The target is an IPT/TIG domain-containing protein from Hyphomicrobiales, and the sequence used here may represent a single domain of it: MHISFSPMRRDNTLAISKSGDILTINGEAFDFSGLPDGATIPAGEVPCDWIVEPVERIGGDLRLTLILPHGADPSVDVAFPTPLINPPDGPLAIPFDPPPEPMPEVQDEEPADVDG

The site consists of an exposed β-strand, the loop that follows it and a neighbouring, largely nonpolar patch. The starting design is a minibinder of 75 residues: GPDSWSIEYKKKSDNTRLVIIRAESGGRKSTLPFVIEIKKARKQIEENVPNIKNIMGSDAEEVIEKLIKFFDKLQ

Predicted complex (target, then binder):
């Protein structure tokens, strides 16, 4: 299985895992074991909004492209993501930017006016 | 079998159909898309029987019968 990523500004998150030809995307399983070598499924024909290019089997190997969600200022690893090539079964590592550390809160505590 | 399921048939070309089986069980959704050439439909449905059983459980035989009926009409 060869999973490419297409970076896109999105607020929702992606979690994926695989078991052979089954790719689970945000808890929904997509079983591509019925796709013969040389066949393709156009992206709009798979009922999954995360899949943005045709799903195809080339030389026995499944190939697909998923949206990689990110914030406003993606790091290099998220803006130019490396595909997953023959990853092991189980949860898959996705490039992501950790949330920013909370800054110490400095609020302007000056009241509008306290003078009589 | 699953709590609910559906079969969708989409034209891929004059000679092929994309079949999309979806099932939901315990709040979990599963989707099995596969490609059938009309002239080889019986053989290709049979090749997908393990995959259909995996997603459909006890409802697999009903789904297989529906697939065969659909493709026999296209022959």

The binder's third strand pairs with the target backbone at A29 and D31, while its first two strands reach target residues including I41, E45 and P47. The structures and the direction of every change in binding are computed, and none is confirmed by measurement. Each candidate is made from, and compared with, the current lead, initially the starting design. All changes are in the binder.

The first candidate carries T to L at position 31. In the third strand, T31 pairs with the backbone of target A29 and D31, hydrogen bonds to E28 and lies against F30 and P47. The change is predicted to be strongly destabilizing for binding and is not kept. No reliable bound arrangement emerges, possibly because leucine is too large for this place in the strand pairing and cannot form the side-chain hydrogen bond.

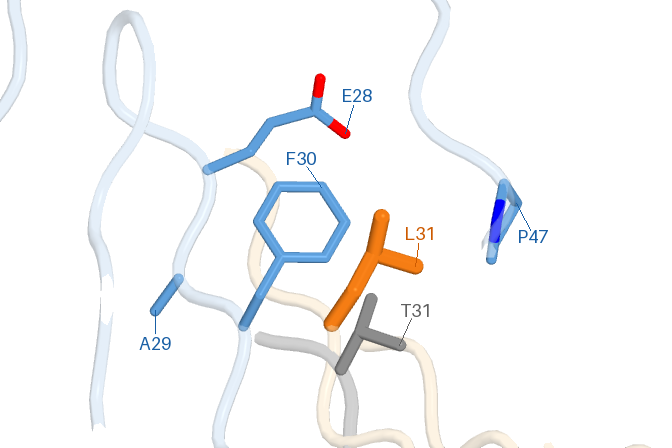
T to L at position 31, with the old side chain in gray, the new one in orange and target E28, A29, F30 and P47 in blue. These views use one predicted model apiece and draw its polar contacts as dashes; the text follows the consensus of the predictions, so the two can differ.

The change of L to N at position 32 replaces a side chain that rests on target D31. This sequence is predicted to bind far more loosely and is set aside. Its placement on the target is uncertain; asparagine has a lower strand propensity and less nonpolar surface, either of which could unsettle the pairing strand.

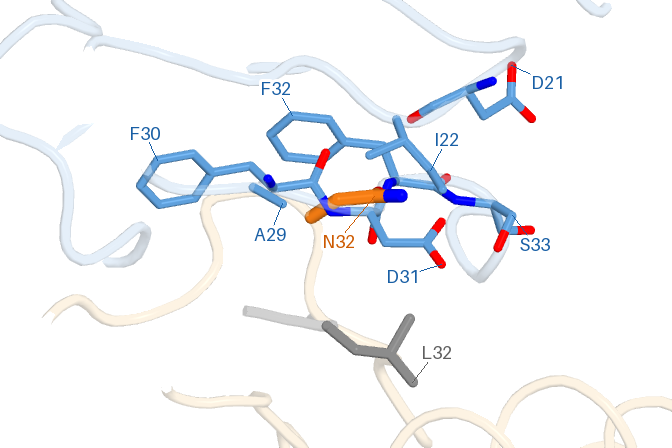
L to N at position 32, overlaid on the lead's pose near target F30, D31 and F32.

In the second strand, I to Y at position 20 alters a contact with target P47. Modelled binding gets much worse, so isoleucine stays. The complex is no longer defined with confidence, perhaps because the large phenol ring cannot fit where a compact aliphatic group meets the proline.

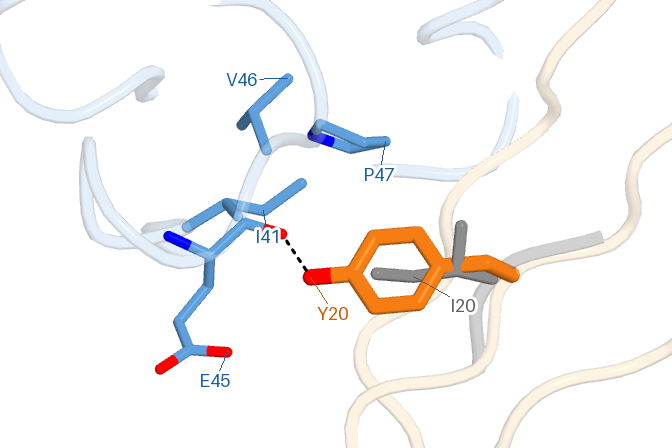
I to Y at position 20, with target I41, E45, V46 and P47.

In the binder's first helix, N to D at position 51 affects a hydrogen bond to target S33. Predicted binding is greatly weakened relative to the current lead, which stands. There are no dependable new contacts to inspect, but aspartate is almost the same shape as asparagine, which points to the lost hydrogen-bond donor or to added negative charge near target D31.

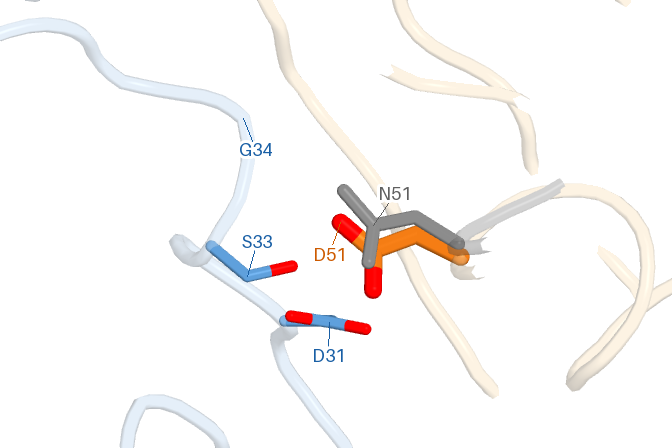
N to D at position 51, overlaid on the lead's pose beside target D31, S33 and G34.

Another candidate carries T to V at position 31, where threonine bonds to target E28 and touches F30 and P47. The computed effect on binding is strongly destabilizing, and threonine is retained. The binder cannot be placed reliably. Since valine preserves the size and branching of threonine, the hydroxyl group probably matters in this design.

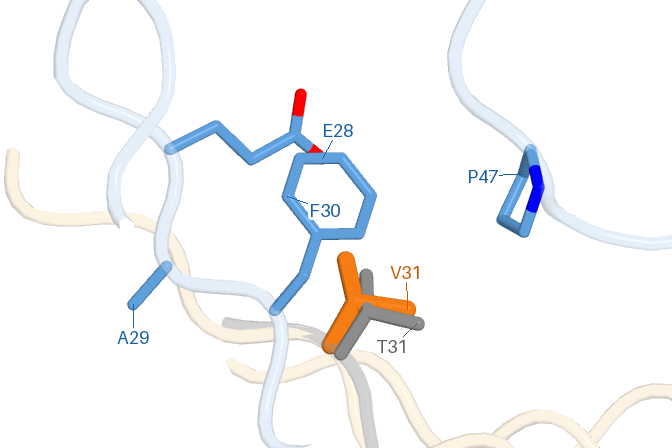
T to V at position 31, with target E28, A29, F30 and P47.

Beside it, S to T at position 30 enlarges a residue that only grazes target A29. The sequence is predicted to bind about as tightly as before and is not adopted. Threonine makes fuller contact with target A29, but one added methyl group apparently contributes little.

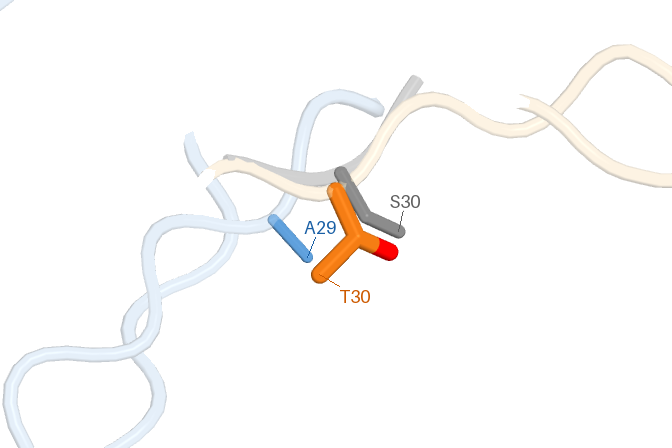
S to T at position 30, with target A29.

The change of R to P at position 22 concerns a second-strand residue that forms a salt bridge with target E28 and leans on P47. Binding is expected to get much worse, and the lead is unchanged. No credible complex results. Proline removes both the positive charge and a backbone NH, so the loss could reflect the missing salt bridge, a distorted strand or both.

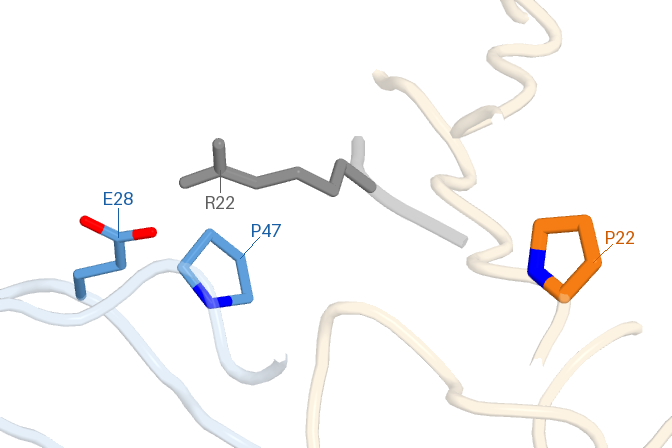
R to P at position 22, overlaid on the lead's pose with target E28 and P47.

On the same strand, L to Y at position 18 replaces a side chain lying against target I41 and E45. Computed binding is much weaker than that of the current lead, so leucine remains. The bound geometry is uncertain, and a plausible cause is that the longer, rigid tyrosine crowds this patch.

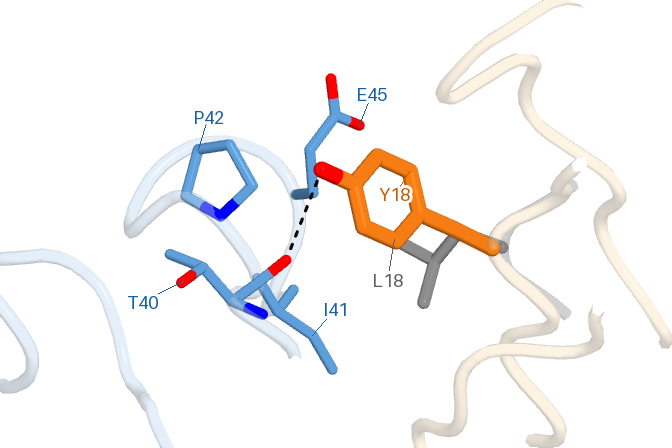
L to Y at position 18, with target T40, I41, P42 and E45.

With T to Y at position 31, an aromatic residue takes the place of the threonine lodged among target E28, F30 and P47. This is predicted to destabilize binding severely and is dropped. No trustworthy arrangement is found. Tyrosine has a hydroxyl but carries it far from the backbone, suggesting that the position needs small size as well as polarity.

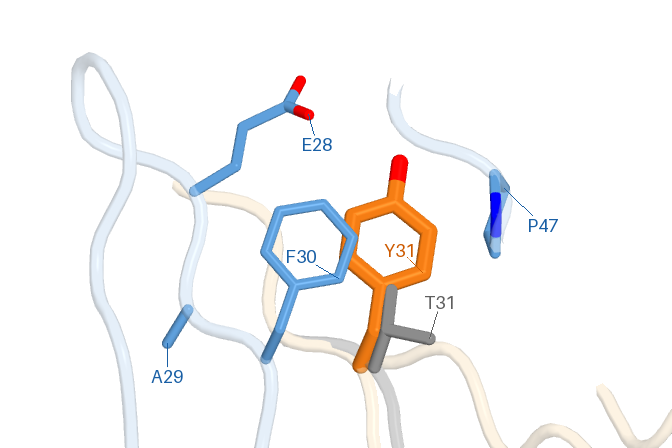
T to Y at position 31, with target E28, A29, F30 and P47.

Further along the third strand, P to R at position 33 changes the residue that touches target F32 and I41. The sequence is expected to bind far more loosely and is not carried forward. It has no well-defined position on the target, consistent with the cost of putting a long, charged side chain among nonpolar residues.

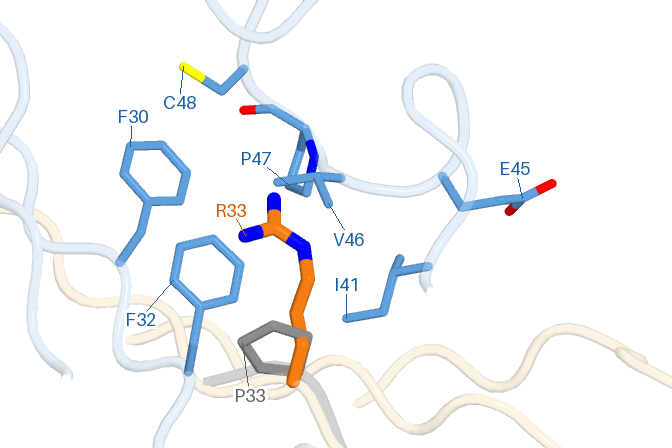
P to R at position 33, overlaid on the lead's pose near target F32, I41, V46 and P47.

The change of P to N at position 33 substitutes a small, neutral amide for the ring that meets target F32 and I41. Predicted binding gets much worse, leaving the lead as it is. The contacts cannot be assigned with confidence, but even an uncharged polar group seems poorly suited to this hydrophobic surface.

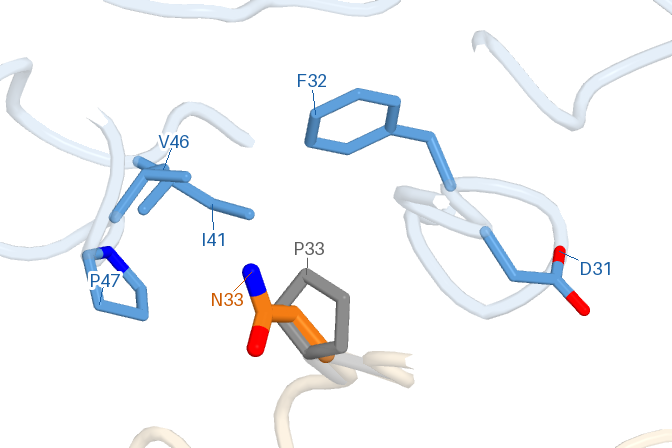
P to N at position 33, overlaid on the lead's pose near target D31, F32, I41 and V46.

At the other end of the strand, K to I at position 29 alters a residue that lies along target E28 and pairs with the backbone of A29. Modelled binding is weakened relative to the current lead, and lysine stays. Both contacts persist, so they do not explain the decline, although a purely nonpolar group may be a poorer neighbour for the glutamate.

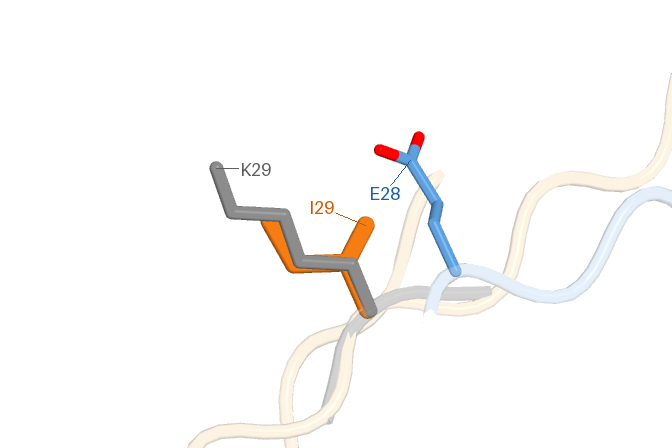
K to I at position 29, with target E28.

The next candidate carries P to L at position 33, again at the contact with target F32 and I41. The change is predicted to be strongly stabilizing for binding, and this candidate becomes the current lead. L33 keeps both contacts, reaches target V46 and forms a backbone hydrogen bond with target D31. Binder V35 also gains a backbone bond to target G34, while binder K10 loses its bond to the backbone of target E45. Leucine probably serves two purposes, supplying the NH that proline lacks, so that pairing can extend, and filling the nonpolar patch. Arginine and asparagine also have that NH, so it appears insufficient alone.

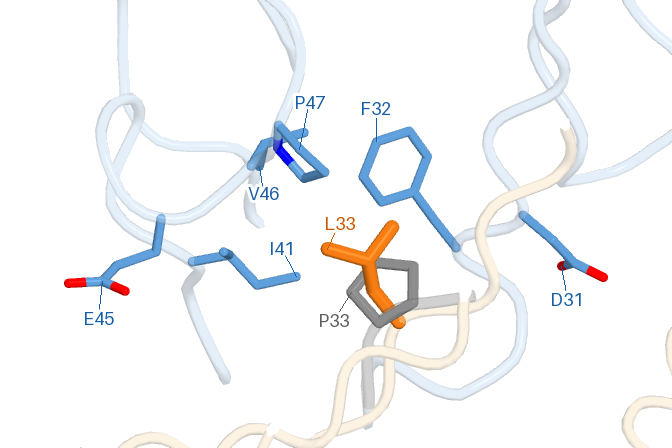
P to L at position 33, with target D31, F32, I41 and V46.

In this lead, L to A at position 33 shortens the side chain that contacts target F32, I41 and V46. The sequence is predicted to bind much more loosely, so leucine is kept. A dependable bound structure is no longer obtained. Alanine is nonpolar and has a backbone NH, which implies that the bulk of leucine matters too.

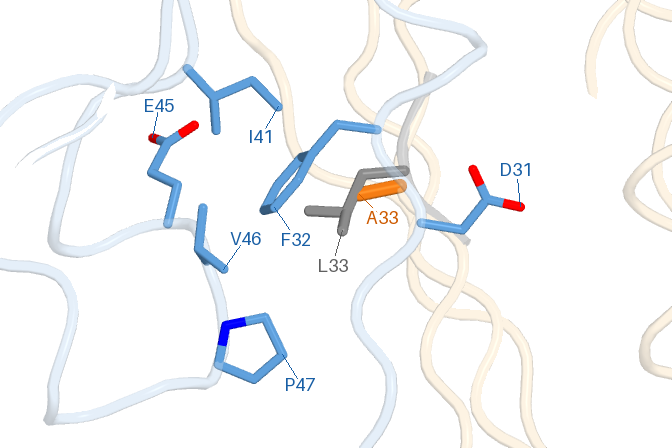
L to A at position 33, with target D31, F32, I41 and V46.

The change of K to Y at position 29 returns to the residue beside target E28 and A29. Computed binding stays roughly where it was, and the change is not retained. Tyrosine preserves the packing and the backbone bond. Like lysine, and unlike isoleucine, it is long with a polar tip, which may explain why it is tolerated.

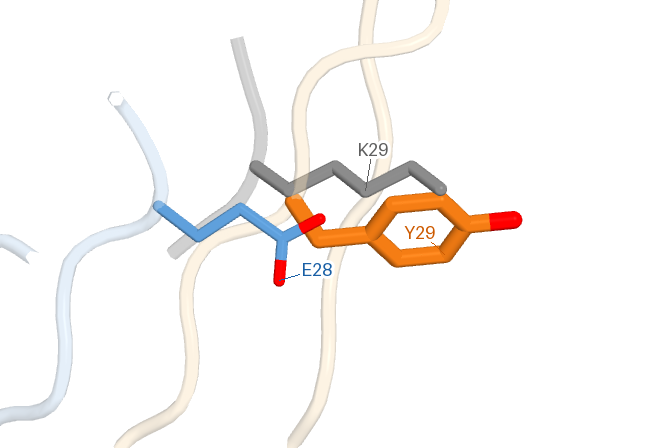
K to Y at position 29, with target E28.

In the first strand, K to L at position 12 replaces a side chain that hydrogen bonds to the backbone of target T40. Predicted binding is improved relative to the current lead, and the change is carried forward. L12 gives up that bond and settles against target P42. An exposed hydrogen bond competes with water, so covering the proline ring may be worth more.

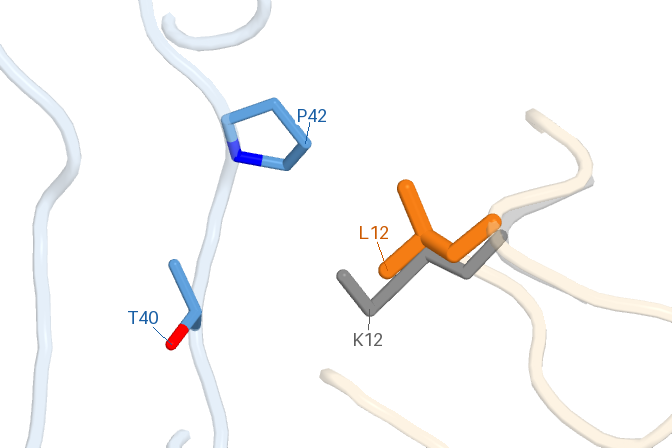
K to L at position 12, with target T40 and P42.

Back in the third strand, F to I at position 34 changes the residue resting on target G34. The modelled effect is stabilizing for binding, and this candidate becomes the lead. I34 touches the same glycine, so the contacts leave the gain unexplained; a β-branched residue may help hold the strand in its pairing conformation.

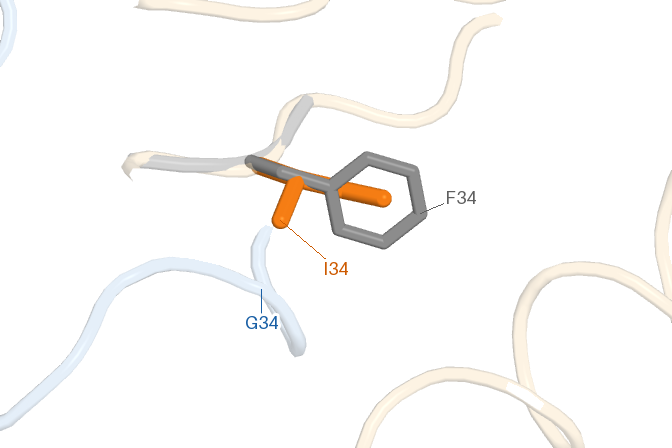
F to I at position 34, with target G34.

In the first helix, Q to R at position 44 lengthens a residue that scarcely reaches target P36. The sequence is predicted to bind with essentially unchanged tightness and is not adopted. R44 bonds to the backbone of target G34 and lies against P36, which binder V35 now also touches. However, binder L12 loses target P42 and binder V35 loses target A39, so gains and losses may cancel.

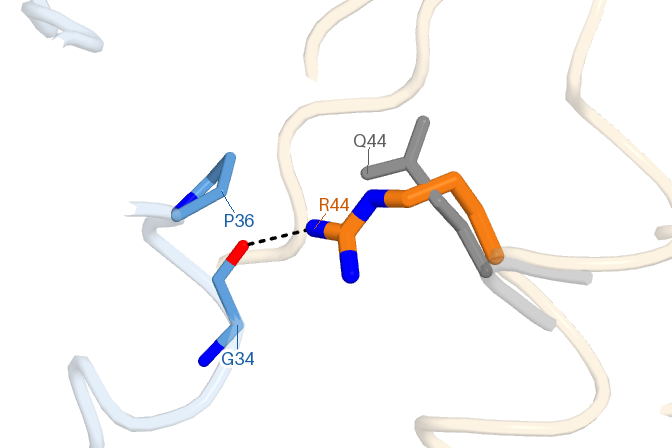
Q to R at position 44, with target G34 and P36.

The change of Q to N at position 75 shortens the C-terminal residue, which has no persistent contact with the target. Binding is expected to stay about where it was, and the lead stands. Asparagine likewise makes no lasting contact, presumably because the terminus lies outside the interface.

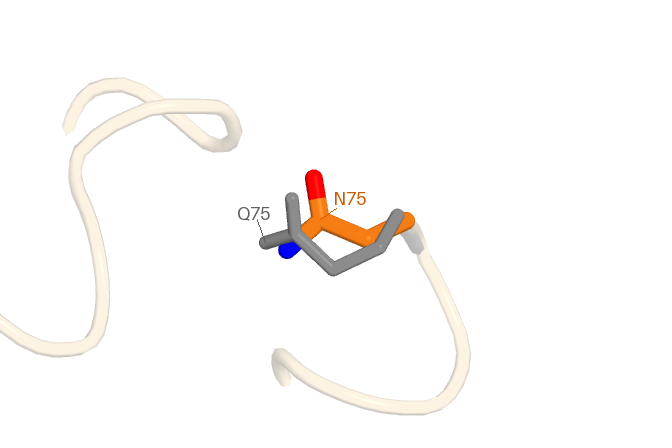
Q to N at position 75, with no target residue near enough to be drawn.

The best design of the series combines K to L at position 12, P to L at position 33 and F to I at position 34. Its interface is modelled with confidence, and it is predicted to bind far better than the starting design. Its sequence is: GPDSWSIEYKKLSDNTRLVIIRAESGGRKSTLLIVIEIKKARKQIEENVPNIKNIMGSDAEEVIEKLIKFFDKLQ

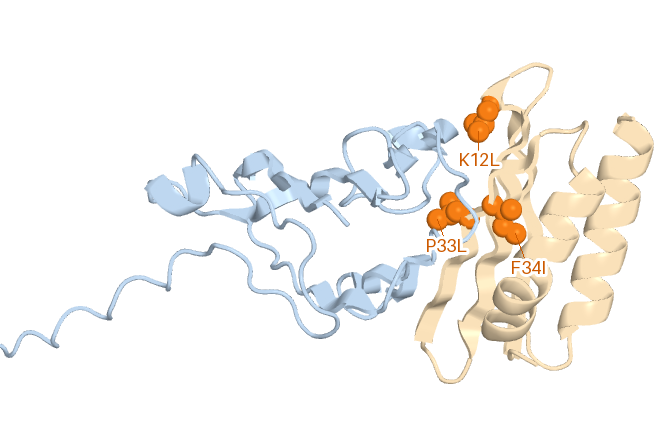
The final complex, with the target in pale blue, the binder in pale orange and the side chains that differ from the start as orange spheres.

For this target, the predictions favor a binder strand whose backbone pairs with target A29, D31 and G34 through positions 29, 31, 33 and 35. Binder position 33 is best served by a substantial aliphatic residue, leucine, facing target F32 and V46, whereas proline, alanine, asparagine and arginine all fare far worse. Position 31 favors threonine over valine, leucine and tyrosine, although its hydrogen bond to target E28 is absent from the final model and may not be the whole reason. Leucine is preferred to asparagine at position 32 and isoleucine to phenylalanine at position 34, while position 29 accepts lysine or tyrosine more readily than isoleucine.

Around that strand, the predictions favor aliphatic side chains at binder positions 12, 18 and 20, against target P42, I41 and P47 respectively, together with arginine at position 22 opposite target E28 and a neutral amide at position 51 beside target S33. They argue against tyrosine at positions 18 and 20, proline in the contacting strands and aspartate at position 51. The changes examined at positions 30, 44 and 75 make little predicted difference, even where they add contact with the target.